User: The target is phosphoribosylglycinamide formyltransferase 1 from Phycisphaerae: MTTLAVLFSGGGRTVLNLLNKIEDGELNAKIVLAIASKKSISGIDVLADRGLDVAIARQDVDTQEDADNKISAWLNEAKPDLILLCGYLSLLPIEPWMQGKVLNIHPALLPDFGGKGMYGMRVHEAVIAHQKATSGCTVHIVDEEYDHGPTIVQETCEVSSEETPQSLADKVFALECVAYPNAIRMVMQN

The starting nanobody, numbered sequentially along its chain, is: QVQLVESGGGLVRPGGSLRLSCAASGSTIILYTMGWYRQAPGKQRELVARIDFNDDTDYADSVKGRFTISRDNAKNAVYLQMNSLKPEDTAVYYCNANSIINKDEEYWGQGTQVTVSS

Computed backbone of the complex, before any changes:
């Protein structure tokens, strides 16, 4: 059974989707470690209510360096098969043993609309502002740069003439709920 | 496999202080919830203090304000500072480790005797 660590900075809905797929038998994996980027994020209680013990990287007195060191120590002890970024907003330092094991999902068709600062609703607003006909999401292997690394899966949708940022966000999230489990299955099979 | 060894117990007069230490080996404790339990003769083992991997603490009502649990991940150790000791604190004190990765994985030390007597 594939062991997963998940890192998140927000409400945890990407992690919840993975938990639902695991519990439904659609994903043959186990989340052994859940790491919240900081103390105050809303996903901590949501995931704890689902039975996950959530490690908190940045406490009140910590620097980002303190948080990165904790995350590294936790990941080194757990040695999960895969490390999944689930709305994690900081760069994860990549150690040699992690090469090829860190996945991220981004709510755009990379390489377009990626990079530092391009996250959440900002992505969908940018897609609409640039009058794109298509959008979607990308699951990729993480390297040292934001939203770089080899693509594993892309899922696409149409952007209608009536699309709002919110309606696009909803469409893309539905694609993400299929794309991330698919990408995980593809990596596990190899 | 984690091995836990307690130390620091002994005989102390009421109102005194002791500091218990729990040295862990075999694996790091950074992904464990660590705790101190105690058992007096003829009684069930009871939780005294707990510290999780986020350093959040929880205490039995009978020791709040008098006992302090802490952990030092670099030394792979957990401590219990016991102040204002009372005769009713007399017990064998046990260190406990519970893995958050594998929740069936629980370890106990052999215990250290604390006796509070005039």
């Amino acid at each position: 059974m594939t062991t997963l660590a998940v890192l998140f900075s927000g409400g945890g809905r990407t992690v919840l989707n993975l938990l639902n797929k695991i519990e439904d038998g659609e994903l043959n994996a186990k989340i052994v470690l859940a790491i919240a980027s900081k103390k105050s994020i809303s996903g901590i209680d949501v995931l704890a209510d689902r039975g996950l013990d959530v490690a908190i990287a940045r406490q009140d007195v910590d620097t980002q360096e303190d948080a990165d060191n904790k995350i590294s120590a936790w990941l080194n002890e757990a040695k999960p098969d895969l490390i999944l970024l689930c709305g994690y907003l900081s760069l994860l330092p990549i150690e040699p043993w992690m090469q090829g094991k860190v996945l991220n999902i981004h709510p755009a068709l990379l390489p377009d609309f990626g990079g530092k600062g391009m996250y959440g609703m900002r992505v969908h607003e940018a897609v609409i502002a640039h009058q794109k006909a298509t959008s979607g999401c990308t699951v990729h292997i993480v390297d040292e740069e934001y939203d770089h690394g080899p693509t594993i899966v892309q899922e696409t949708c149409e952007v209608s003439s009536e699309e709002t940022p919110q309606s696009l966000a909803d469409k893309v999230f539905a694609l993400e709920c299929v794309a991330y489990p698919n990408a995980i299955r593809m990596v596990m099979q190899n | 496999q984690v091995q836990l060894v307690e130390s620091g117990g002994g005989l102390v007069r009421p109102g005194g202080s002791l500091r218990l230490s729990c040295a862990a080996s075999g694996s790091t404790i950074i992904l464990y919830t660590m705790g101190w339990y105690r058992q007096a003769p003829g009684k069930q083992r009871e939780l005294v203090a707990r510290i999780d991997f986020n350093d959040d603490t929880d205490y039995a009502d009978s020791v709040k304000g008098r006992f302090t649990i802490s952990r030092d991940n670099a030394k792979n150790a957990v401590y219990l500072q016991m102040n204002s000791l009372k005769p009713e604190d007399t017990a064998v004190y046990y260190c406990n480790a519970n893995s958050i990765i594998n929740k069936d994985e629980e370890y106990w030390g052999q215990g250290t005797q604390v006796t509070v007597s005039s």

Reply: All structures and outcomes discussed here come from computation, not from laboratory measurement.

User: The first candidate has histidine in place of the binder's Ile30, a CDR1 residue resting against the target's helical Ala73, Trp74 and Glu77. What happens?

Reply: The mutation is predicted to be strongly deleterious, and no reliable binding pose emerges. A polar ring probably suits the greasy surface of the target's Ala73 and Trp74 less well than an aliphatic chain. The starting design remains the reference, the best so far.

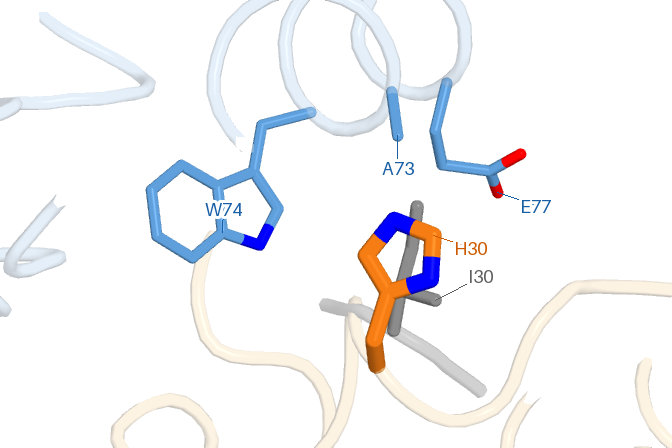
Histidine in place of Ile30, overlaid on the earlier pose near the target's Ala73, Trp74 and Glu77, with the old side chain gray, the new one orange and target residues blue. The close-ups each come from a single predicted structure, whose polar contacts are dashed; the text goes by what most predictions agree on, which may be fewer bonds.

User: What about leucine in place of Ile30, with serine in place of Thr28, a CDR1 residue that hydrogen-bonds to the target's Glu77?

Reply: Predicted binding is improved, and this becomes the reference. Leu30 keeps the packing against the target's Ala73 and Trp74. Ser28 only grazes Glu77, and the binder's Ser27 also loses its hydrogen bond there, so those bonds look dispensable. Leucine may fit the helix better, but neither mutation is tested alone.

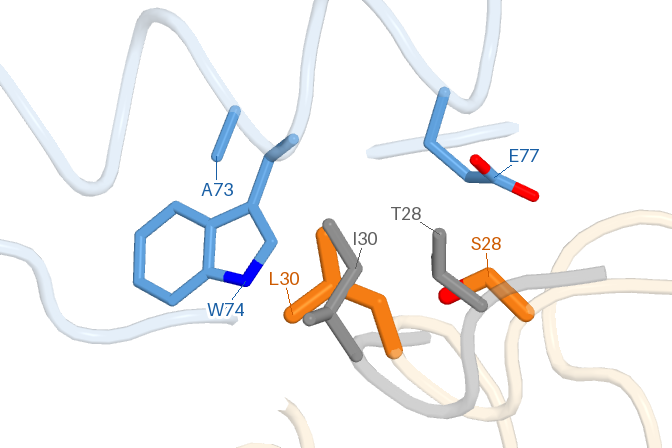
Leucine in place of Ile30 and serine in place of Thr28, beside the target's Ala73, Trp74 and Glu77.

User: Next come proline in place of Leu30 and tryptophan in place of Leu31, which lies against the target's Trp74, Glu77 and Ala78.

Reply: The calculation heavily disfavors the pair and cannot place the binder with confidence. Proline may distort CDR1, tryptophan may be too bulky for the helix face, or both. The two leucines stay.

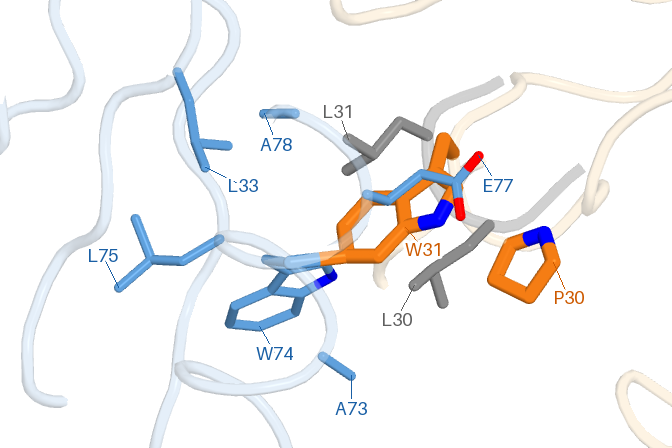
Proline in place of Leu30 and tryptophan in place of Leu31, with the target's Ala73, Trp74, Glu77 and Ala78.

User: Suppose tyrosine goes in place of Leu31, and isoleucine in place of Phe53, the CDR2 residue covering the target's loop at Asp53, Val54 and Ala55?

Reply: That candidate is expected to be a much weaker binder, with no dependable pose, and is dropped. Tyrosine could crowd the helix, or isoleucine could cover too little of the loop; this pair alone cannot say which.

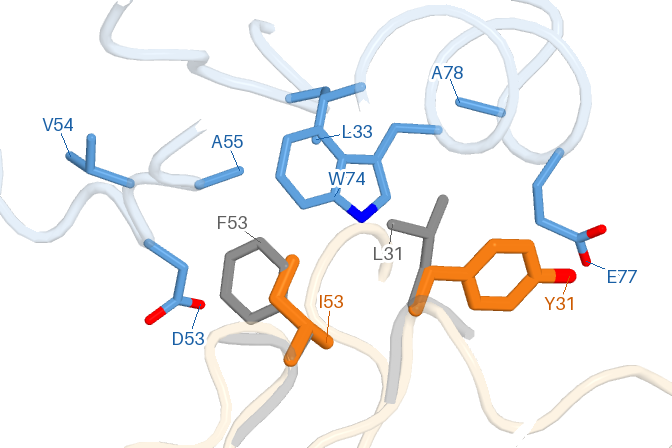
Tyrosine in place of Leu31 and isoleucine in place of Phe53, overlaid on the earlier pose near the target's Asp53 to Ala55, Trp74 and Ala78.

User: The binder's Asn54 hydrogen-bonds to the backbone of the target's Val54 and Ile56 and packs against Ala55 and Ile56, while Ile100 in CDR3 touches the target's Asp53. How do threonine in place of Asn54 and tyrosine in place of Ile100 fare?

Reply: Predicted binding is sharply reduced, and the pose becomes uncertain. Threonine lacks the amide that can both donate and accept backbone hydrogen bonds, and tyrosine adds considerable bulk. Either could be responsible, and neither is kept.

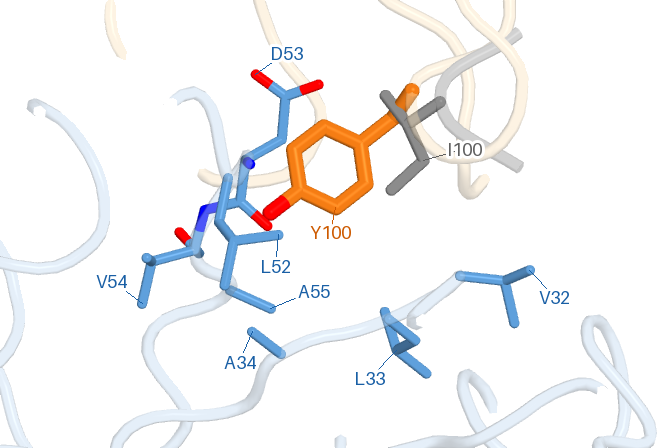
Tyrosine in place of Ile100, overlaid on the earlier pose near the target's Leu52, Asp53 and Val54.

User: And tyrosine alone in place of the binder's Phe53, on the target's Asp53 to Ala55?

Reply: This is predicted to be highly deleterious, leaving no trustworthy pose. The only addition is a hydroxyl, so the site probably lacks room for it or buries it without a partner. The reference stands.

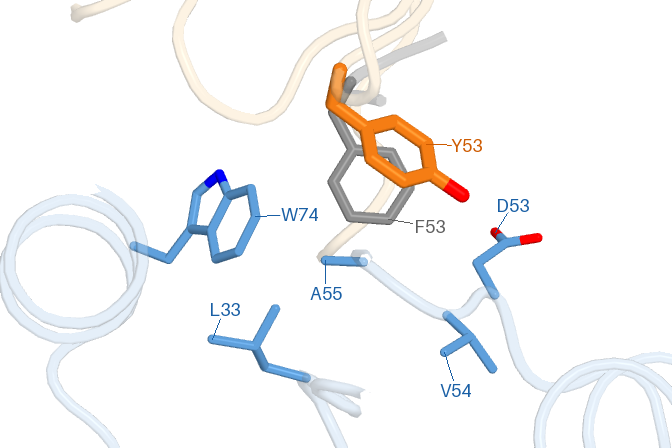
Tyrosine in place of Phe53, near the target's Leu33, Asp53, Val54, Ala55 and Trp74.

User: What does glycine do in place of the binder's Asp55, a CDR2 residue with no lasting target contact?

Reply: It is predicted to be neutral. Glycine makes no steady contact either, which probably explains why losing the charge matters little. The reference keeps aspartate.

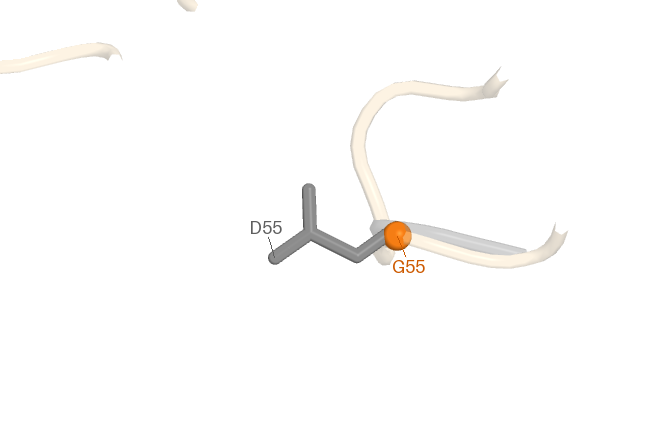
Glycine in place of Asp55, with no target residue near enough to draw.

User: How about glutamate in place of Leu30, which sits on the target's Ala73 and Trp74?

Reply: The calculation strongly disfavors it and finds no convincing pose. A carboxylate is costly to bury on a hydrophobic patch, and the target's nearby Glu77 may repel it. Leucine is retained.

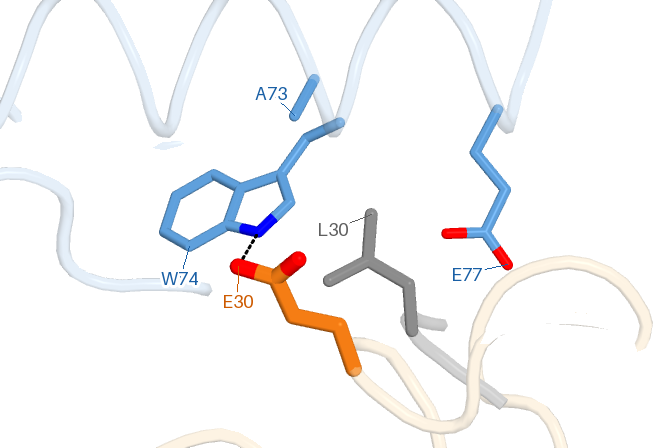
Glutamate in place of Leu30, beside the target's Ala73, Trp74 and Glu77.

User: The next candidate has lysine in place of Tyr32, isoleucine in place of Phe53 and valine in place of Ile100. Tyr32, in CDR1, has no steady contact; the other two lie on the target's loop around Asp53.

Reply: It is expected to be a stronger binder, and all three mutations enter the reference. Lys32 makes no steady contact, Ile53 touches only the target's Ala55, and Val100 still meets the target's Asp53. These contacts do not explain the gain, and no single mutation can be credited. Since Ile53 is tolerated here, Tyr31 becomes the likelier culprit in their earlier pairing.

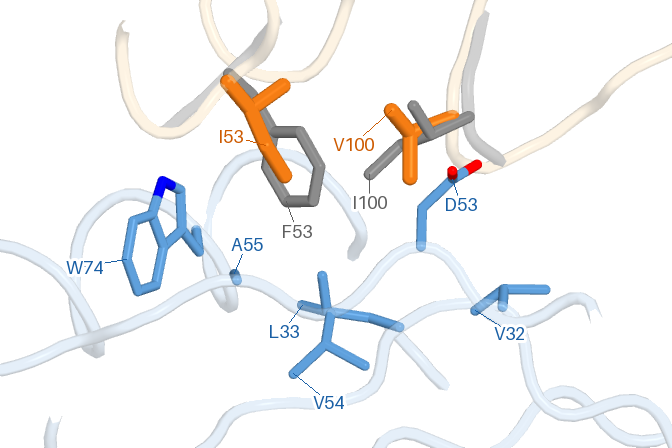
Isoleucine in place of Phe53 and valine in place of Ile100, near the target's Asp53, Val54 and Ala55.

User: On this reference, what about glycine in place of the binder's Asp55, which still has no stable contact?

Reply: Predicted binding is essentially unchanged. Glycine again stays clear of the target, suggesting that this position contributes little in either background. The mutation is not adopted.

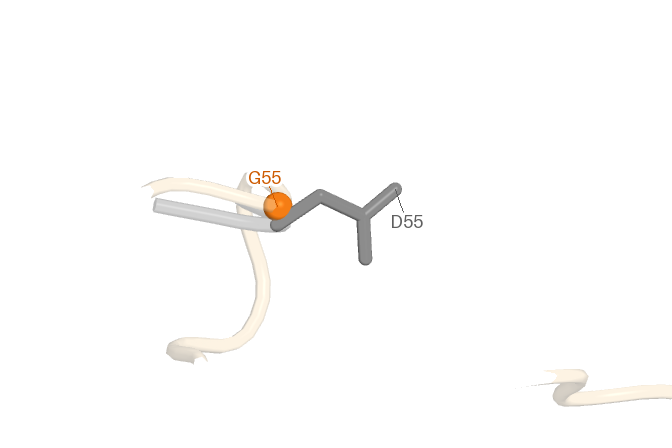
Glycine in place of Asp55, with no target residue within drawing range.

User: What follows from proline in place of Val100, which leans on the target's Asp53?

Reply: The candidate is expected to be a weaker binder, so valine stays. Pro100 still packs on the target's Asp53 and adds a backbone-to-backbone hydrogen bond with it. The binder's Leu30 gains contact with Glu77, and its Ile101 trades the target's Ala78 for Leu52. The rigid ring may shift CDR3 unfavorably, though the contacts alone do not account for the loss.

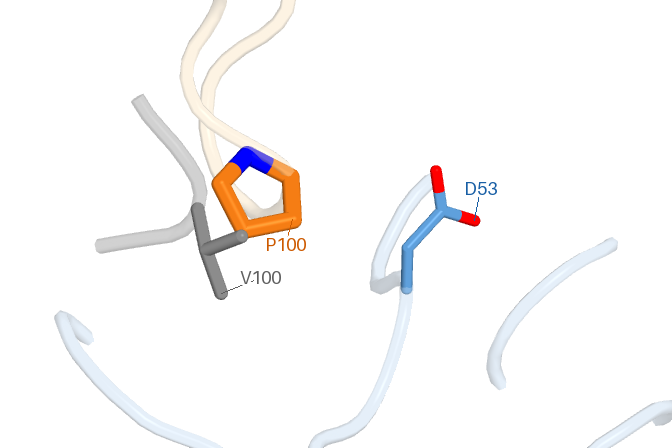
Proline in place of Val100 beside the target's Asp53, with the earlier binder overlaid on the new pose.

User: And tyrosine in place of Ile101, the CDR3 residue touching the target's Val32 and Ala78?

Reply: This mutation is predicted to be beneficial and joins the reference. Tyr101 packs against the target's Val32, Leu33, Leu52 and Asp53, and hydrogen-bonds to the backbone of Ala34 and Asp53. The ring probably fills the space between strand and loop while its hydroxyl finds backbone partners. That seems to outweigh losing the Ala78 contact and the bond from the binder's Lys103 to the backbone of the target's Gly51.

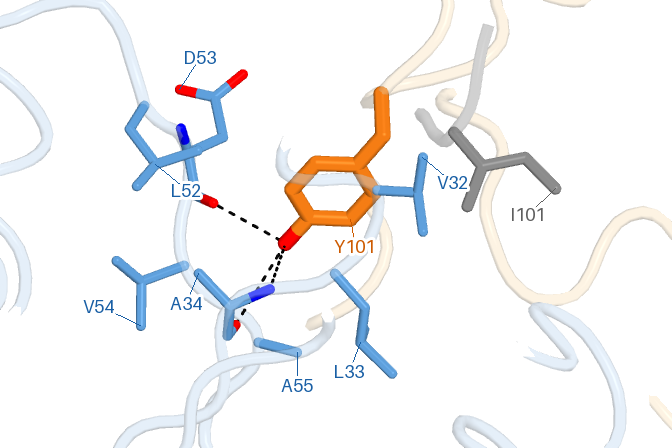
Tyrosine in place of Ile101, among the target's Val32, Leu33, Ala34, Leu52 and Asp53.

User: What if asparagine goes in place of Leu30, against the target's Ala73 and Trp74?

Reply: Predicted binding is greatly reduced. Asn30 hardly reaches the helix. The binder's Ser28 gains a hydrogen bond and packing with the target's Glu77, and Lys32 forms a salt bridge to it, but these apparently cannot replace the hydrophobic contact. Leu30 remains.

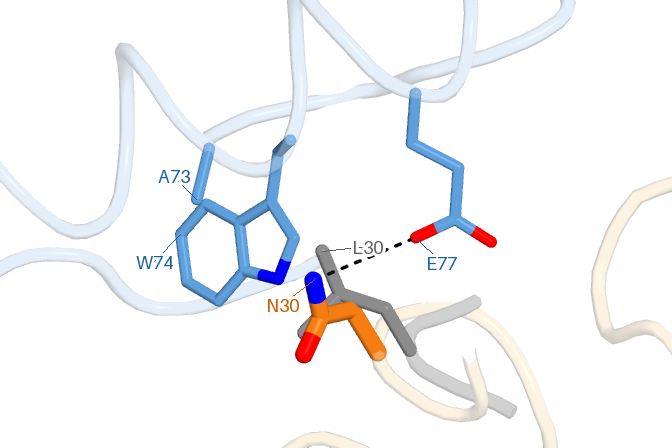
Asparagine in place of Leu30, near the target's Ala73, Trp74 and Glu77.

User: Consider isoleucine in place of Leu30 and phenylalanine in place of Leu31, where the leucines together cover the target's Ala73, Trp74, Glu77 and Ala78.

Reply: The pair is strongly disfavored by the calculation, yields no credible pose and is discarded. Ile30 is compatible with a pose in the starting design, so suspicion falls on Phe31. Every aromatic tried at 31 fares badly, suggesting limited room, though each comes with a second mutation.

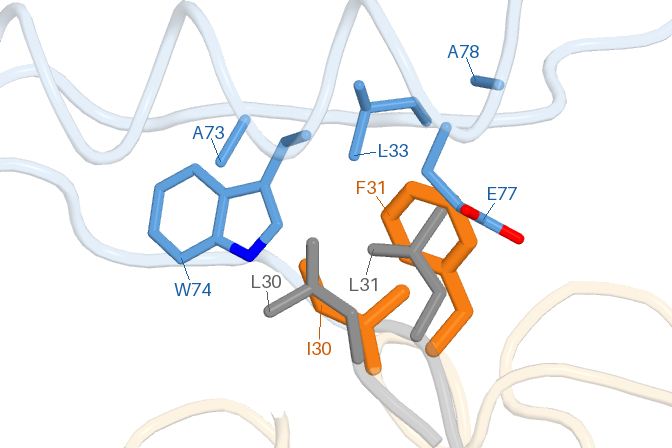
Isoleucine in place of Leu30 and phenylalanine in place of Leu31, with the target's Ala73, Trp74, Glu77 and Ala78.

User: How does serine do in place of the binder's Asn54, which bonds to the backbone of the target's Val54 and Ile56?

Reply: A much weaker binder is expected, so asparagine stays. Ser54 keeps the bond and packing with the target's Ile56, and its backbone bonds to Gln59, while Leu30 gains contact with Glu77. However, the bond to the target's Val54 and the packing on Ala55 disappear. A short hydroxyl apparently cannot bridge both backbone sites, which may also apply to the earlier threonine.

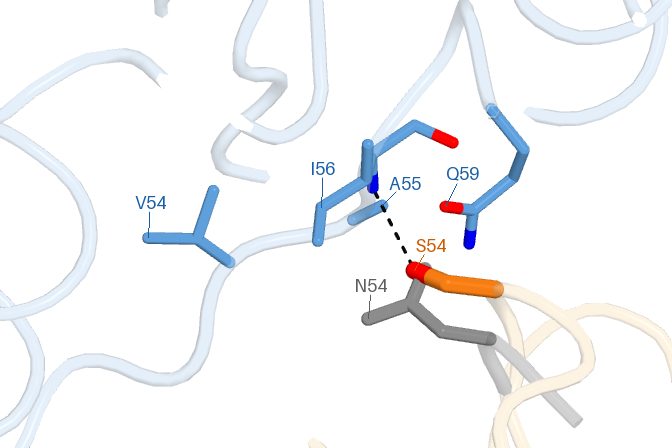
Serine in place of Asn54, beside the target's Val54, Ala55, Ile56 and Gln59.

User: What about tryptophan in place of Tyr101, aspartate in place of Asn102 and glycine in place of Lys103? Tyr101 is bonded between the target's strand and loop, while Asn102 and Lys103 only brush its Lys30 and Gly51, respectively.

Reply: Together they are predicted to be severely deleterious, and none is kept. Trp101 still packs on the target's Val32, Leu33 and Asp53 but loses Leu52 and both backbone hydrogen bonds. Asp102 gains a salt bridge to the target's Lys30, which Gly103 just grazes. Losing tyrosine's hydroxyl is a plausible cause, though glycine could also loosen CDR3.

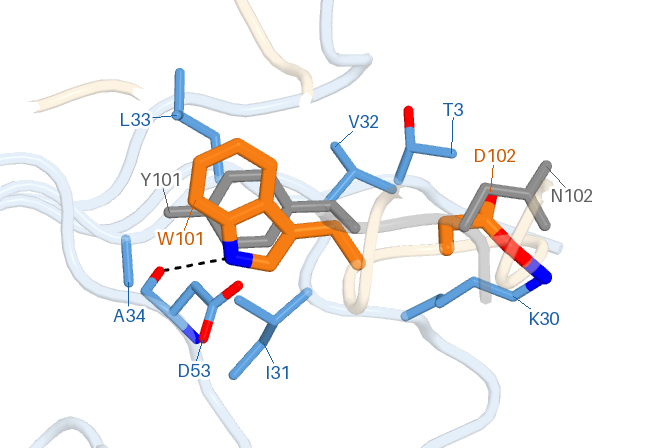
Tryptophan in place of Tyr101 and aspartate in place of Asn102, near the target's Lys30, Val32, Leu33, Ala34 and Asp53.

User: Which design comes out best overall?

Reply: The one carrying Ser28, Leu30, Lys32, Ile53, Val100 and Tyr101. Its interface is modelled with confidence, and its predicted binding is greatly improved over the start: QVQLVESGGGLVRPGGSLRLSCAASGSSILLKTMGWYRQAPGKQRELVARIDINDDTDYADSVKGRFTISRDNAKNAVYLQMNSLKPEDTAVYYCNANSVYNKDEEYWGQGTQVTVSS

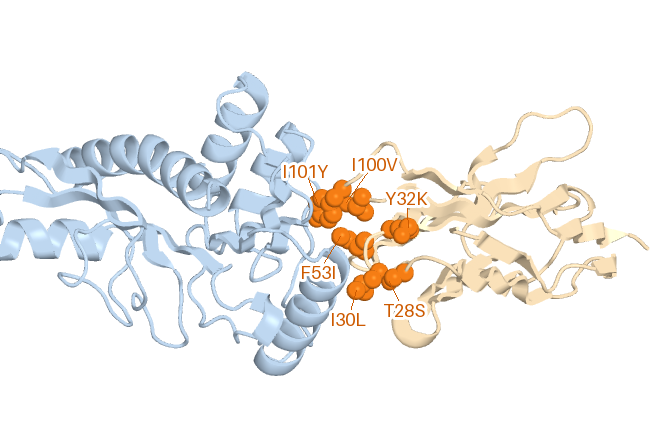
The whole final complex, with the target pale blue, the binder pale orange and side chains that differ from the start as orange spheres.

User: What does this target want from a binder?

Reply: The predictions favor aliphatic side chains at binder positions 30 and 31, best represented by two leucines, against the target's helix from Ala73 to Ala78. They favor asparagine at 54, bridging the backbone of the target's Val54 and Ile56, and tyrosine at 101, combining packing with backbone bonds to Ala34 and Asp53. Isoleucine at 53 and valine at 100 complete the contact with the target's loop, while binder position 55 seems to matter little.

They disfavor polar or charged residues at 30, tyrosine at 53, serine at 54, proline at 100 and, less certainly, aromatics at 31 and tryptophan at 101. New salt bridges at the edge are not predicted to make up for lost hydrophobic packing or backbone hydrogen bonds.